The target was the bacterial DNA mismatch repair protein Vsr, an endonuclease that nicks DNA near T:G mismatches; the chain used may be a single domain of it. Structures and outcomes alike were computed, and no affinity was measured, so whether any of these designs binds is unknown.

Target sequence: MSRQNSRDTAPEVAVRRLLYATGLRYRVNVPVPGMPRRTIDIVFPKAKIAVFLDGCFWHGCPEHATQPKANAEWWRAKLDKNIARDQETTEHLREAGWMVLRYWEHEVPAAVAEDVRSTILRQRSGK

The site joined two kinds of surface. One was polar and charged: a target helix carrying Glu12, Val13, Arg16 and Arg17, next to strands with Val28, Asn29, Thr39 and Asp41. The other was rich in aromatic residues, with Phe57, Trp58, Trp74 and Trp75 exposed near Lys69, Lys78 and Arg85. The binder was a 91-residue helical minibinder.

Starting sequence: QSKYTKGLTKQEILDMAQRYSHKFREHLETLREMKELVKKGKASEADREAVEMAIQKLEEIKEKYEAYGKYGSKEEKKKQKEDIKLLKELQ

The two are predicted to dock like this:
Amino acid sequence: MSRQNSRDTAPEVAVRRLLYATGLRYRVNVPVPGMPRRTIDIVFPKAKIAVFLDGCFWHGCPEHATQPKANAEWWRAKLDKNIARDQETTEHLREAGWMVLRYWEHEVPAAVAEDVRSTILRQRSGK
Amino acid sequence: QSKYTKGLTKQEILDMAQRYSHKFREHLETLREMKELVKKGKASEADREAVEMAIQKLEEIKEKYEAYGKYGSKEEKKKQKEDIKLLKELQ
Repeated sequence: MSRQNSRDTAPEVAVRRLLYATGLRYRVNVPVPGMPRRTIDIVFPKAKIAVFLDGCFWHGCPEHATQPKANAEWWRAKLDKNIARDQETTEHLREAGWMVLRYWEHEVPAAVAEDVRSTILRQRSGK
Repeated sequence: QSKYTKGLTKQEILDMAQRYSHKFREHLETLREMKELVKKGKASEADREAVEMAIQKLEEIKEKYEAYGKYGSKEEKKKQKEDIKLLKELQ
């Protein structure tokens, strides 16, 4: 998991470019309504869809969470606090009528973009 | 031209600068909390290892923040300098 592969596009940029190419309109880096110190990575305002691209280091990624060799109580508590904050943010948005989609930064950008796109299209169909 | 910004549009770079500004401040706050634990004499050996891991991660984030932030407004560059100054003061 290297963020410095010199020829690779950053995952967030890759996802955004794929979504833009489909004609979808979105905003980026939008403060969470009612929680202004928290930021939504990609927002579809008309659809009320909030998309988060979570870093693996602090957000409990099951594949890439980094841990100290020994049991570090503070580290565990901090990680748990971040996970709880993410859950709180998600619940807050859902209570306000938003659909919340969360992906890890390590996920393949094309798969992420297609999942977002298909979710929006299903919602527009309103069946 | 930085390896992080090569091939990106100006708007993409600005969006990434905003993203990494947020990431930097989040990790800086975490480092500040960890340094307080060490200062109080309550840090275990594992906690000291965690501080080193957090510093290493923050340096990675700083590198990207600096690269993306080169193309920001005067206001954004001023904020970046203030953020990085805070890191130096913690170290």

In its modelled complex, helix 1 of the binder crossed both surfaces. Its Glu12 and Asp15 formed salt bridges with the target's Arg17 and Arg16, its Arg19 paired with target acids including Glu12 and Asp41, and its His27, Thr30, Met34 and Leu37 lay against the tryptophans. Helix 2 added small or non-polar side chains, among them Ala46, Ala50 and Met53, over the target's 66-75 stretch.

The first variant carried Asp47Arg, in binder helix 2. Asp47 sat close to the target's Ala72, Glu73, Trp74 and Trp75 but made only slight contact with them. The mutation reversed the charge and lengthened the side chain. The variant was predicted to bind worse than the starting design, which therefore remained the parent sequence. Arg47 lay against the target's Trp74, and two salt bridges appeared elsewhere, from binder Glu26 to target Arg85 and from binder Glu29 to target Arg37. These contacts do not explain the decline.

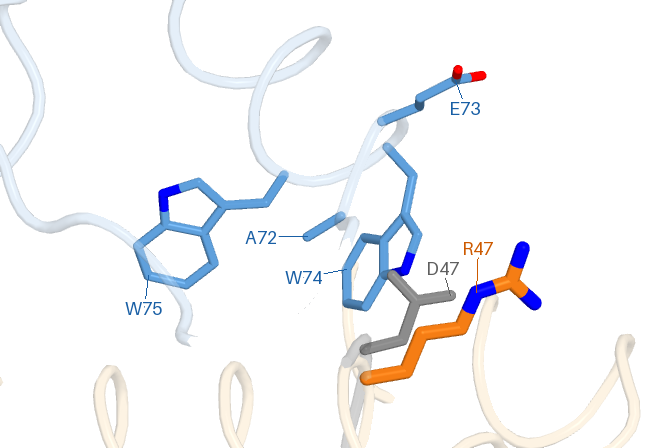
Close-up of Asp47Arg, with the old side chain in gray, the new one in orange and the target's Ala72, Glu73, Trp74 and Trp75 in blue. Dashes in these pictures mark polar contacts in a single prediction; the description keeps to bonds found in a majority of the models.

Glu49Leu was tried next on the same parent sequence. Glu49, also in helix 2, lay at the edge of the interface, near the target's Pro68 and Lys69. Leucine is similar in size but has no charge. The mutation was predicted to be deleterious, and the parent sequence was kept. Leu49 had no lasting contact with the target, although binder Ala54 now packed against target Trp58. A likely reason is that leucine gave up the attraction between an acidic side chain and the nearby Lys69.

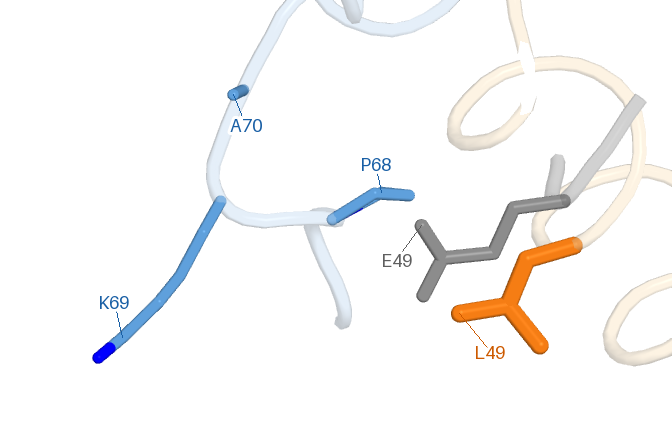
Close-up of Glu49Leu beside the target's Pro68, Lys69 and Ala70.

The Tyr4Glu variant changed the loop that precedes helix 1. Tyr4 had no lasting contact with the target, and glutamate replaced its aromatic ring with a negative charge. The mutation was predicted to be neutral, so the parent sequence did not change. Glu4 also stayed out of contact. Binder Asp15 packed against target Arg16 and binder Glu26 paired with target Arg85, but neither shift came with a predicted gain. The result probably reflects a position that lies outside the working interface.

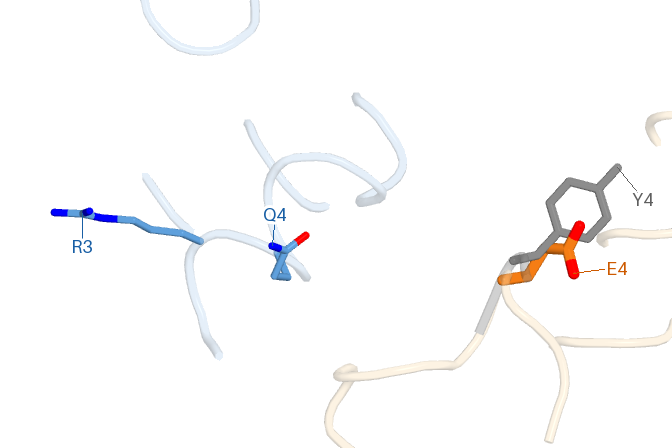
Close-up of Tyr4Glu, with the target's Arg3 and Gln4 drawn.

Met53Ile altered a helix 2 residue that packed on the target's Thr66 and Pro68. It exchanged a flexible non-polar side chain for a branched one. Binding was predicted to be about the same, and the parent sequence was retained. Ile53 touched Phe57, Thr66 and Trp75 of the target in place of the earlier pair. Both side chains are non-polar, which may be why one could stand in for the other.

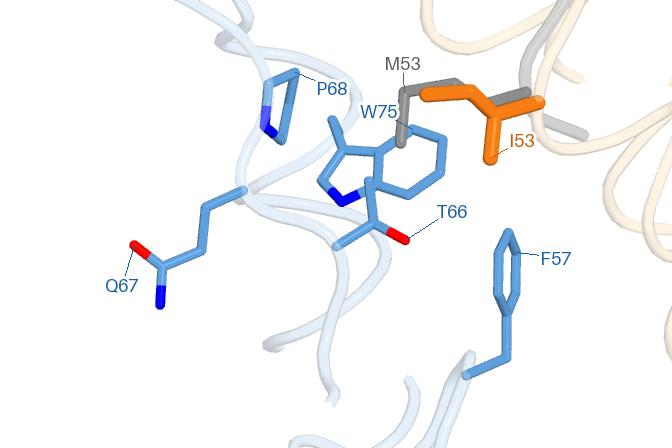
Close-up of Met53Ile near the target's Phe57, Thr66, Gln67, Pro68 and Trp75.

In the Glu33Trp variant, the mutation fell in helix 1, where Glu33 held a salt bridge with the target's Lys78. Tryptophan offered a large aromatic surface instead of a charge. The variant was predicted to bind worse and was not carried forward. Trp33 packed on target Trp74, binder Thr30 gained a hydrogen bond to Lys78, and binder Asp47 also packed on Trp74. The added aromatic contact apparently did not make up for the lost charge pairing with Lys78.

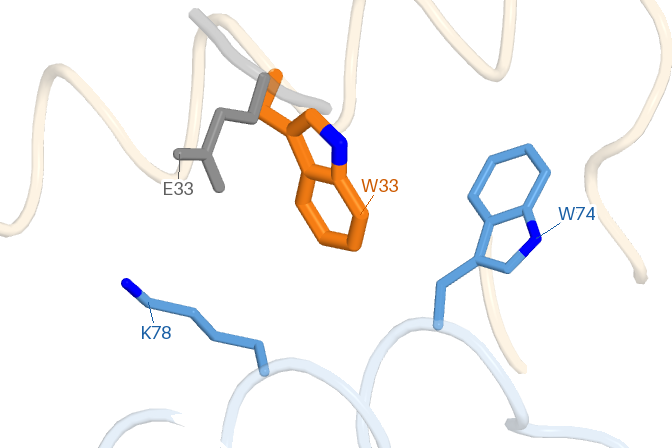
Close-up of Glu33Trp, showing the target's Trp74 and Lys78.

Met16Gln affected the part of helix 1 that faced the target's charged helix. Met16 packed on the target's Glu12 and Val13. Glutamine is of similar length but polar. The variant was predicted to bind better than the starting design and became the new parent sequence. Gln16 kept the packing on Glu12 and Val13 and added hydrogen bonds to the target's Glu12 and Arg16. The gain plausibly came from placing a polar side chain among charged neighbors that methionine could not hydrogen-bond.

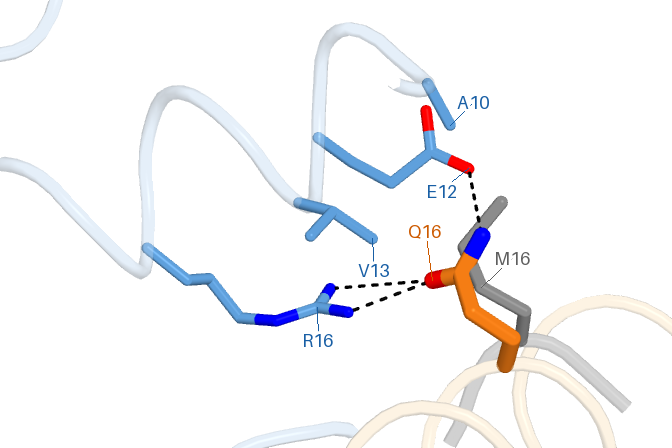
Close-up of Met16Gln with the target's Ala10, Glu12, Val13 and Arg16.

With Gln16 in place, Ala50Val was tested in helix 2. Ala50 packed on the target's Trp75, and valine enlarged the non-polar side chain modestly. The mutation was predicted to be neutral, leaving the parent sequence as it was. Val50 reached Pro68 as well as Trp75, while binder Met34 lost its packing on Trp75. One contact may simply have offset the other.

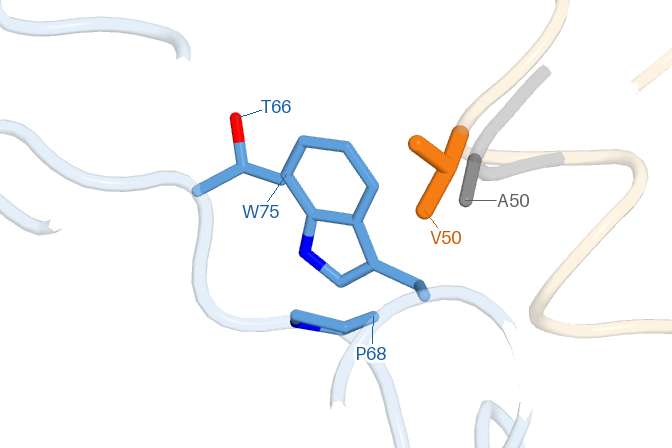
Close-up of Ala50Val at the target's Thr66, Pro68 and Trp75.

Ala46Tyr made a larger change near the start of helix 2. Ala46 rested on the target's Lys69 and Ala72, and tyrosine brought in a bulky ring with a hydroxyl group. No real change in binding was predicted, and the parent sequence stood. Tyr46 packed on the target's Ala70 rather than on Lys69 and Ala72. The larger side chain seems to have exchanged contacts rather than added to them.

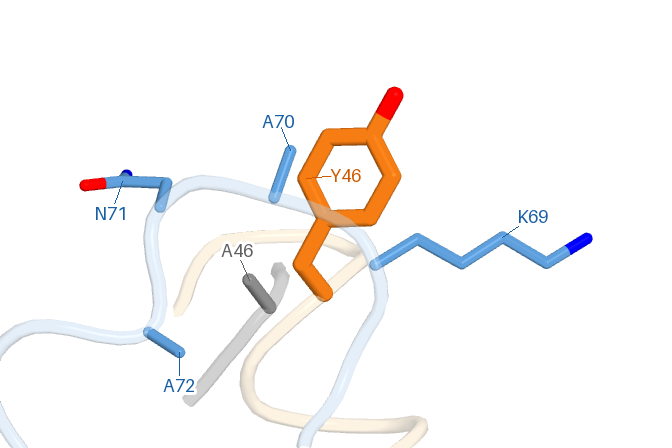
Close-up of Ala46Tyr, with the target's Lys69, Ala70, Asn71 and Ala72 drawn.

The Glu12Arg variant reversed a charge in helix 1. The binder's Glu12 formed a salt bridge with the target's Arg17, and Arg16 lay close by on the same target helix. The mutation was predicted to be strongly deleterious, and it was dropped. The modelling no longer placed the binder on the target with any confidence, so no new contacts can be described. Repulsion between Arg12 and the target's arginines is a likely cause.

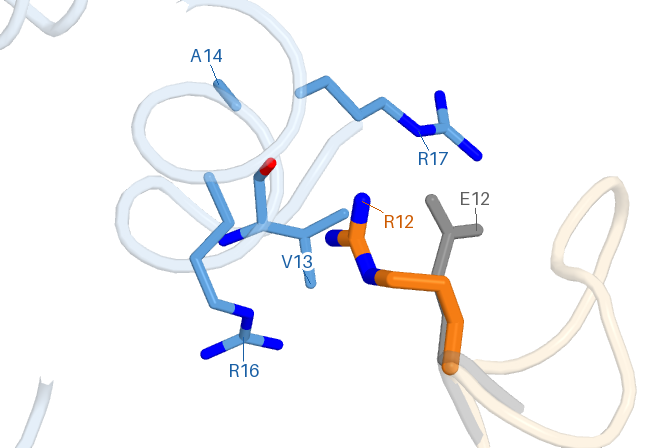
Close-up of Glu12Arg, with the variant laid onto the earlier design's pose and the target's Val13, Ala14, Arg16 and Arg17 shown.

Ile61Glu was placed toward the end of helix 2, where Ile61 had no lasting contact with the target. Glutamate put a charged, hydrogen-bonding group in place of a non-polar one. This variant was predicted to bind better than its parent and took over as the parent sequence, now carrying Met16Gln/Ile61Glu. Glu61 formed a hydrogen bond to the target's Trp58. On helix 1, binder His22 packed on target Thr39, binder Lys23 paired with target Asp41 instead of Glu105, and binder Gln18 bonded to the side chain of target Asn29 rather than its backbone. The new polar contact with Trp58 probably contributed, though the share owed to the helix 1 changes cannot be separated.

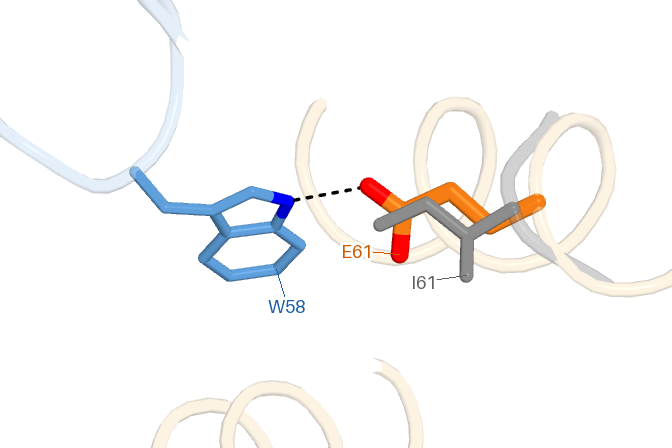
Close-up of Ile61Glu and the target's Trp58.

Against this new parent, Glu76Gly was tried in helix 3. Glu76 did not touch the target, and glycine removed its side chain altogether. The mutation was predicted to be neutral and was not adopted. Gly76 made no contact either, which fits a position remote from the interface.

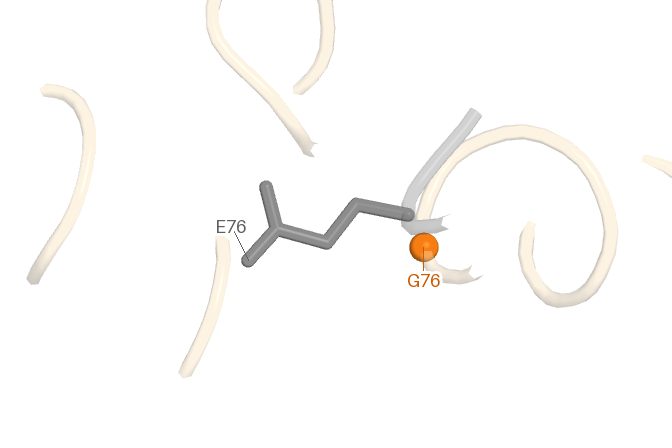
Close-up of Glu76Gly, where no target residue is close enough to be drawn.

Thr5Ile changed another residue of the first loop, one with no lasting contact with the target. It replaced a small polar side chain with a non-polar one. The variant was predicted to bind about as well as the parent sequence, which was kept. Ile5 remained out of contact, and the only gain was a hydrogen bond from binder Gln18 to the backbone of target Asn29. As at Tyr4, the distance from the target probably accounts for the small effect.

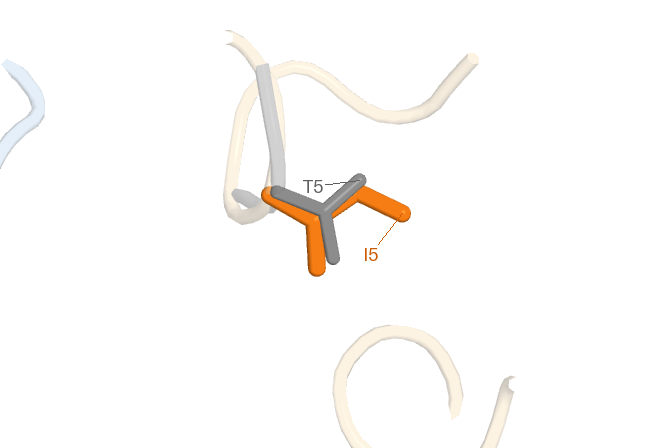
Close-up of Thr5Ile, where no target residue is close enough to be drawn.

Leu8Asp lay at the end of the same loop, just before helix 1. Leu8 touched the target's Val13 and Arg17 only lightly, and aspartate offered Arg17 an opposite charge. The variant was nevertheless predicted to bind much worse, and the parent sequence was retained. Asp8 did form a salt bridge with Arg17, but the backbone hydrogen bond from binder Gly7 to Arg17 was lost, as was the packing of binder Ser44 on target Asn71. The new charge pair apparently could not replace what the non-polar leucine had supported.

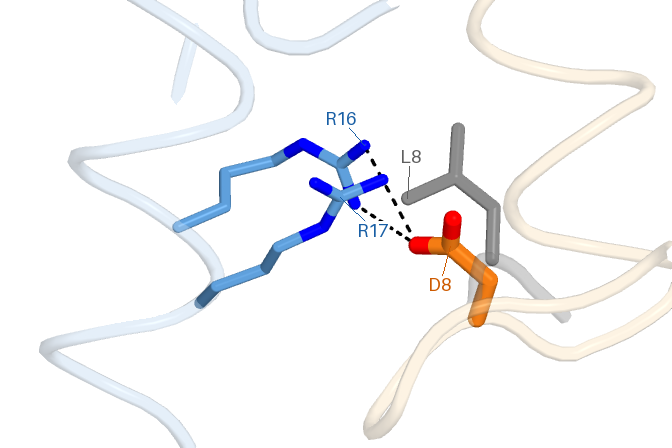
Close-up of Leu8Asp, with the old binder laid onto the new pose and the target's Arg16 and Arg17 drawn.

Leu8Met returned to that position with a milder substitution, one flexible non-polar side chain for another. It was predicted to be neutral and was not carried forward. Met8 kept the same light contact with the target's Val13 and Arg17. Similar size and polarity offer a simple explanation.

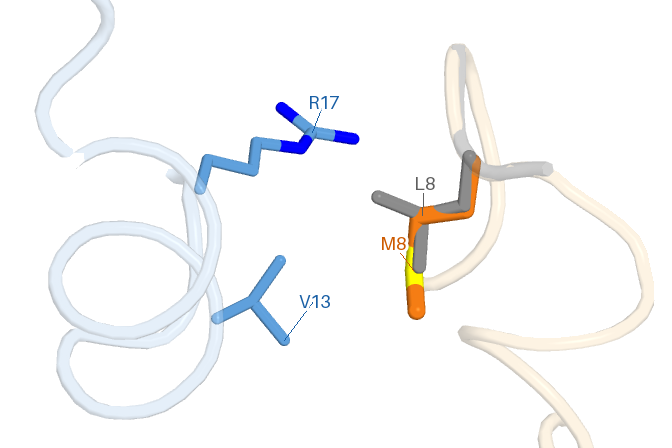
Close-up of Leu8Met near the target's Val13 and Arg17.

Met53Ala revisited helix 2. In the current parent sequence, Met53 packed on the target's Phe57, and alanine cut the side chain short. Predicted binding was about the same, so methionine stayed. Ala53 still packed on Phe57, which suggests that a long side chain was not essential there.

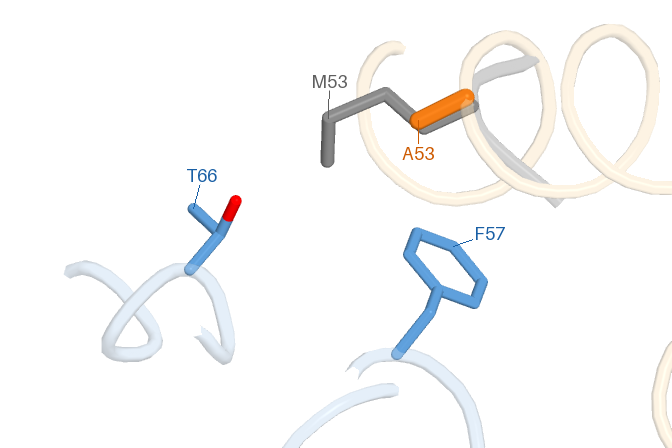
Close-up of Met53Ala with the target's Phe57 and Thr66.

Met53Leu tested a further non-polar side chain at the same place, again starting from a methionine packed on the target's Phe57. This mutation, too, was predicted to be neutral, and the parent sequence was unchanged. Leu53 kept the contact with Phe57, while binder Ser44 no longer packed on target Asn71. Position 53 appeared tolerant of non-polar side chains of differing size.

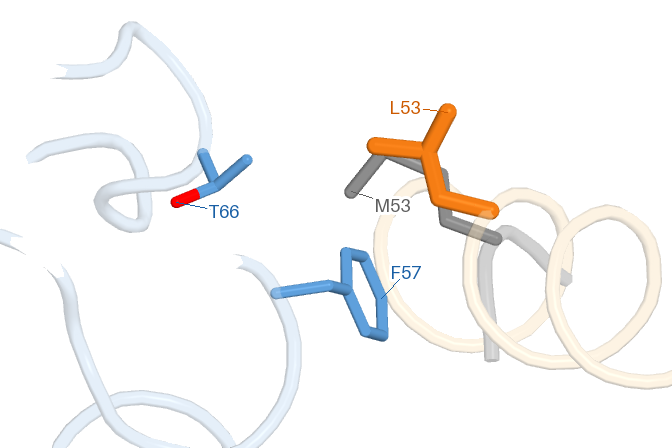
Close-up of Met53Leu with the target's Phe57 and Thr66.

Ala54Glu changed the neighboring residue in helix 2. Ala54 packed on the target's Phe57 and Trp58, and glutamate was both larger and charged. The mutation was predicted to be highly deleterious and was rejected. Glu54 formed a hydrogen bond to Trp58, yet the whole binder shifted, and the helix 1 contacts of Gln18 with Asn29, His22 with Thr39 and Lys23 with Asp41 disappeared. A bulky charged group was probably a poor fit where a small non-polar one had rested against two aromatic rings.

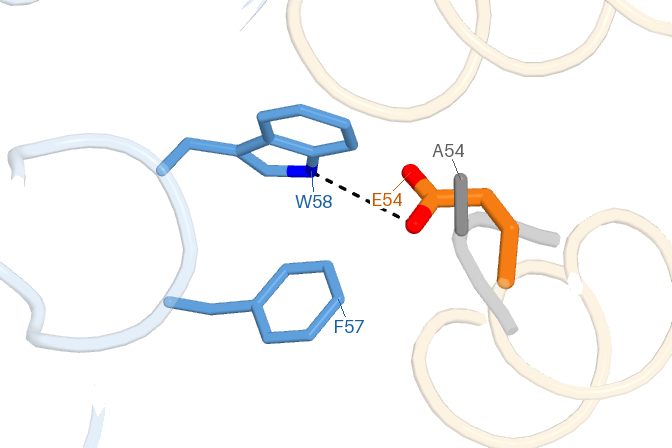
Close-up of Ala54Glu at the target's Phe57 and Trp58.

Leu8Phe put an aromatic ring at the loop position that lightly touched the target's Val13 and Arg17. The variant was predicted to bind worse, and leucine was kept. Phe8 packed on the target's Thr9, Val13 and Arg17. Binder Lys3 and Tyr4 reached target Asp8, and binder Glu12 packed on target Val13, but the salt bridge between binder Lys23 and target Asp41 was lost. The bulkier ring may have gained local contact at the expense of that pairing.

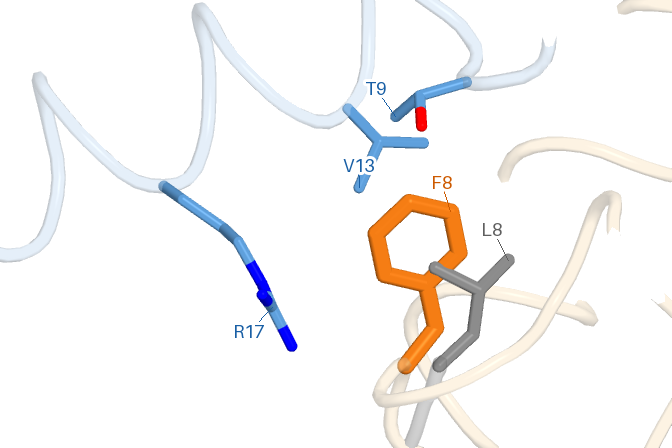
Close-up of Leu8Phe with the target's Thr9, Val13 and Arg17.

The best design overall was the Met16Gln/Ile61Glu sequence, predicted to bind much better than the starting design.

Final sequence: QSKYTKGLTKQEILDQAQRYSHKFREHLETLREMKELVKKGKASEADREAVEMAIQKLEEEKEKYEAYGKYGSKEEKKKQKEDIKLLKELQ

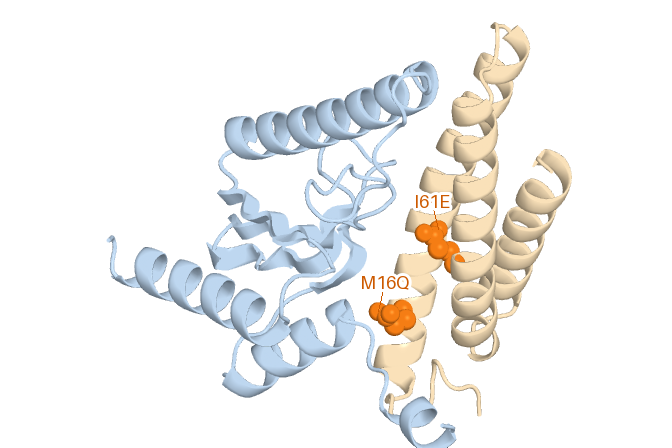
The whole final complex, with the target in pale blue, the binder in pale orange and the side chains that differ from the start as orange spheres.

The predictions favor a binder that matches the two halves of this site separately. Against the target's charged helix, position 12 called for an acidic side chain facing Arg17, and arginine there was severely penalized. Position 16 favored glutamine, which can both pack and hydrogen-bond beside Glu12 and Arg16. Position 8 accepted leucine or methionine, but not aspartate or phenylalanine, so a flexible non-polar side chain is the safer choice.

Over the aromatic surface, small or non-polar side chains suited the middle of helix 2. Position 53 tolerated methionine, isoleucine, leucine and alanine, position 50 took alanine or valine, and position 46 accepted even tyrosine. Position 54 was best left as alanine, since glutamate there disturbed the whole pose. Polar groups were still useful at the edges: glutamate at 61 could reach Trp58, though its benefit came together with changes on helix 1. Acidic residues at 33 and 49 suited the nearby Lys78 and Lys69 better than the non-polar replacements tried. Aspartate was also preferred to arginine at 47, where the final model shows it hydrogen-bonding to the backbone of Trp74 and Trp75.

Several other contacts in the final model, including those of binder Arg19 with Glu12 and Asp41, His27 with Trp58, and Met34 and Leu37 with the tryptophans, look important but were never varied. The main things to avoid are positive charge facing Arg16 and Arg17, bulk or charge pressed between Phe57 and Trp58, and the assumption that one new contact will repay the loss of others. Changes at positions 4, 5 and 76, away from the target, were predicted to matter little.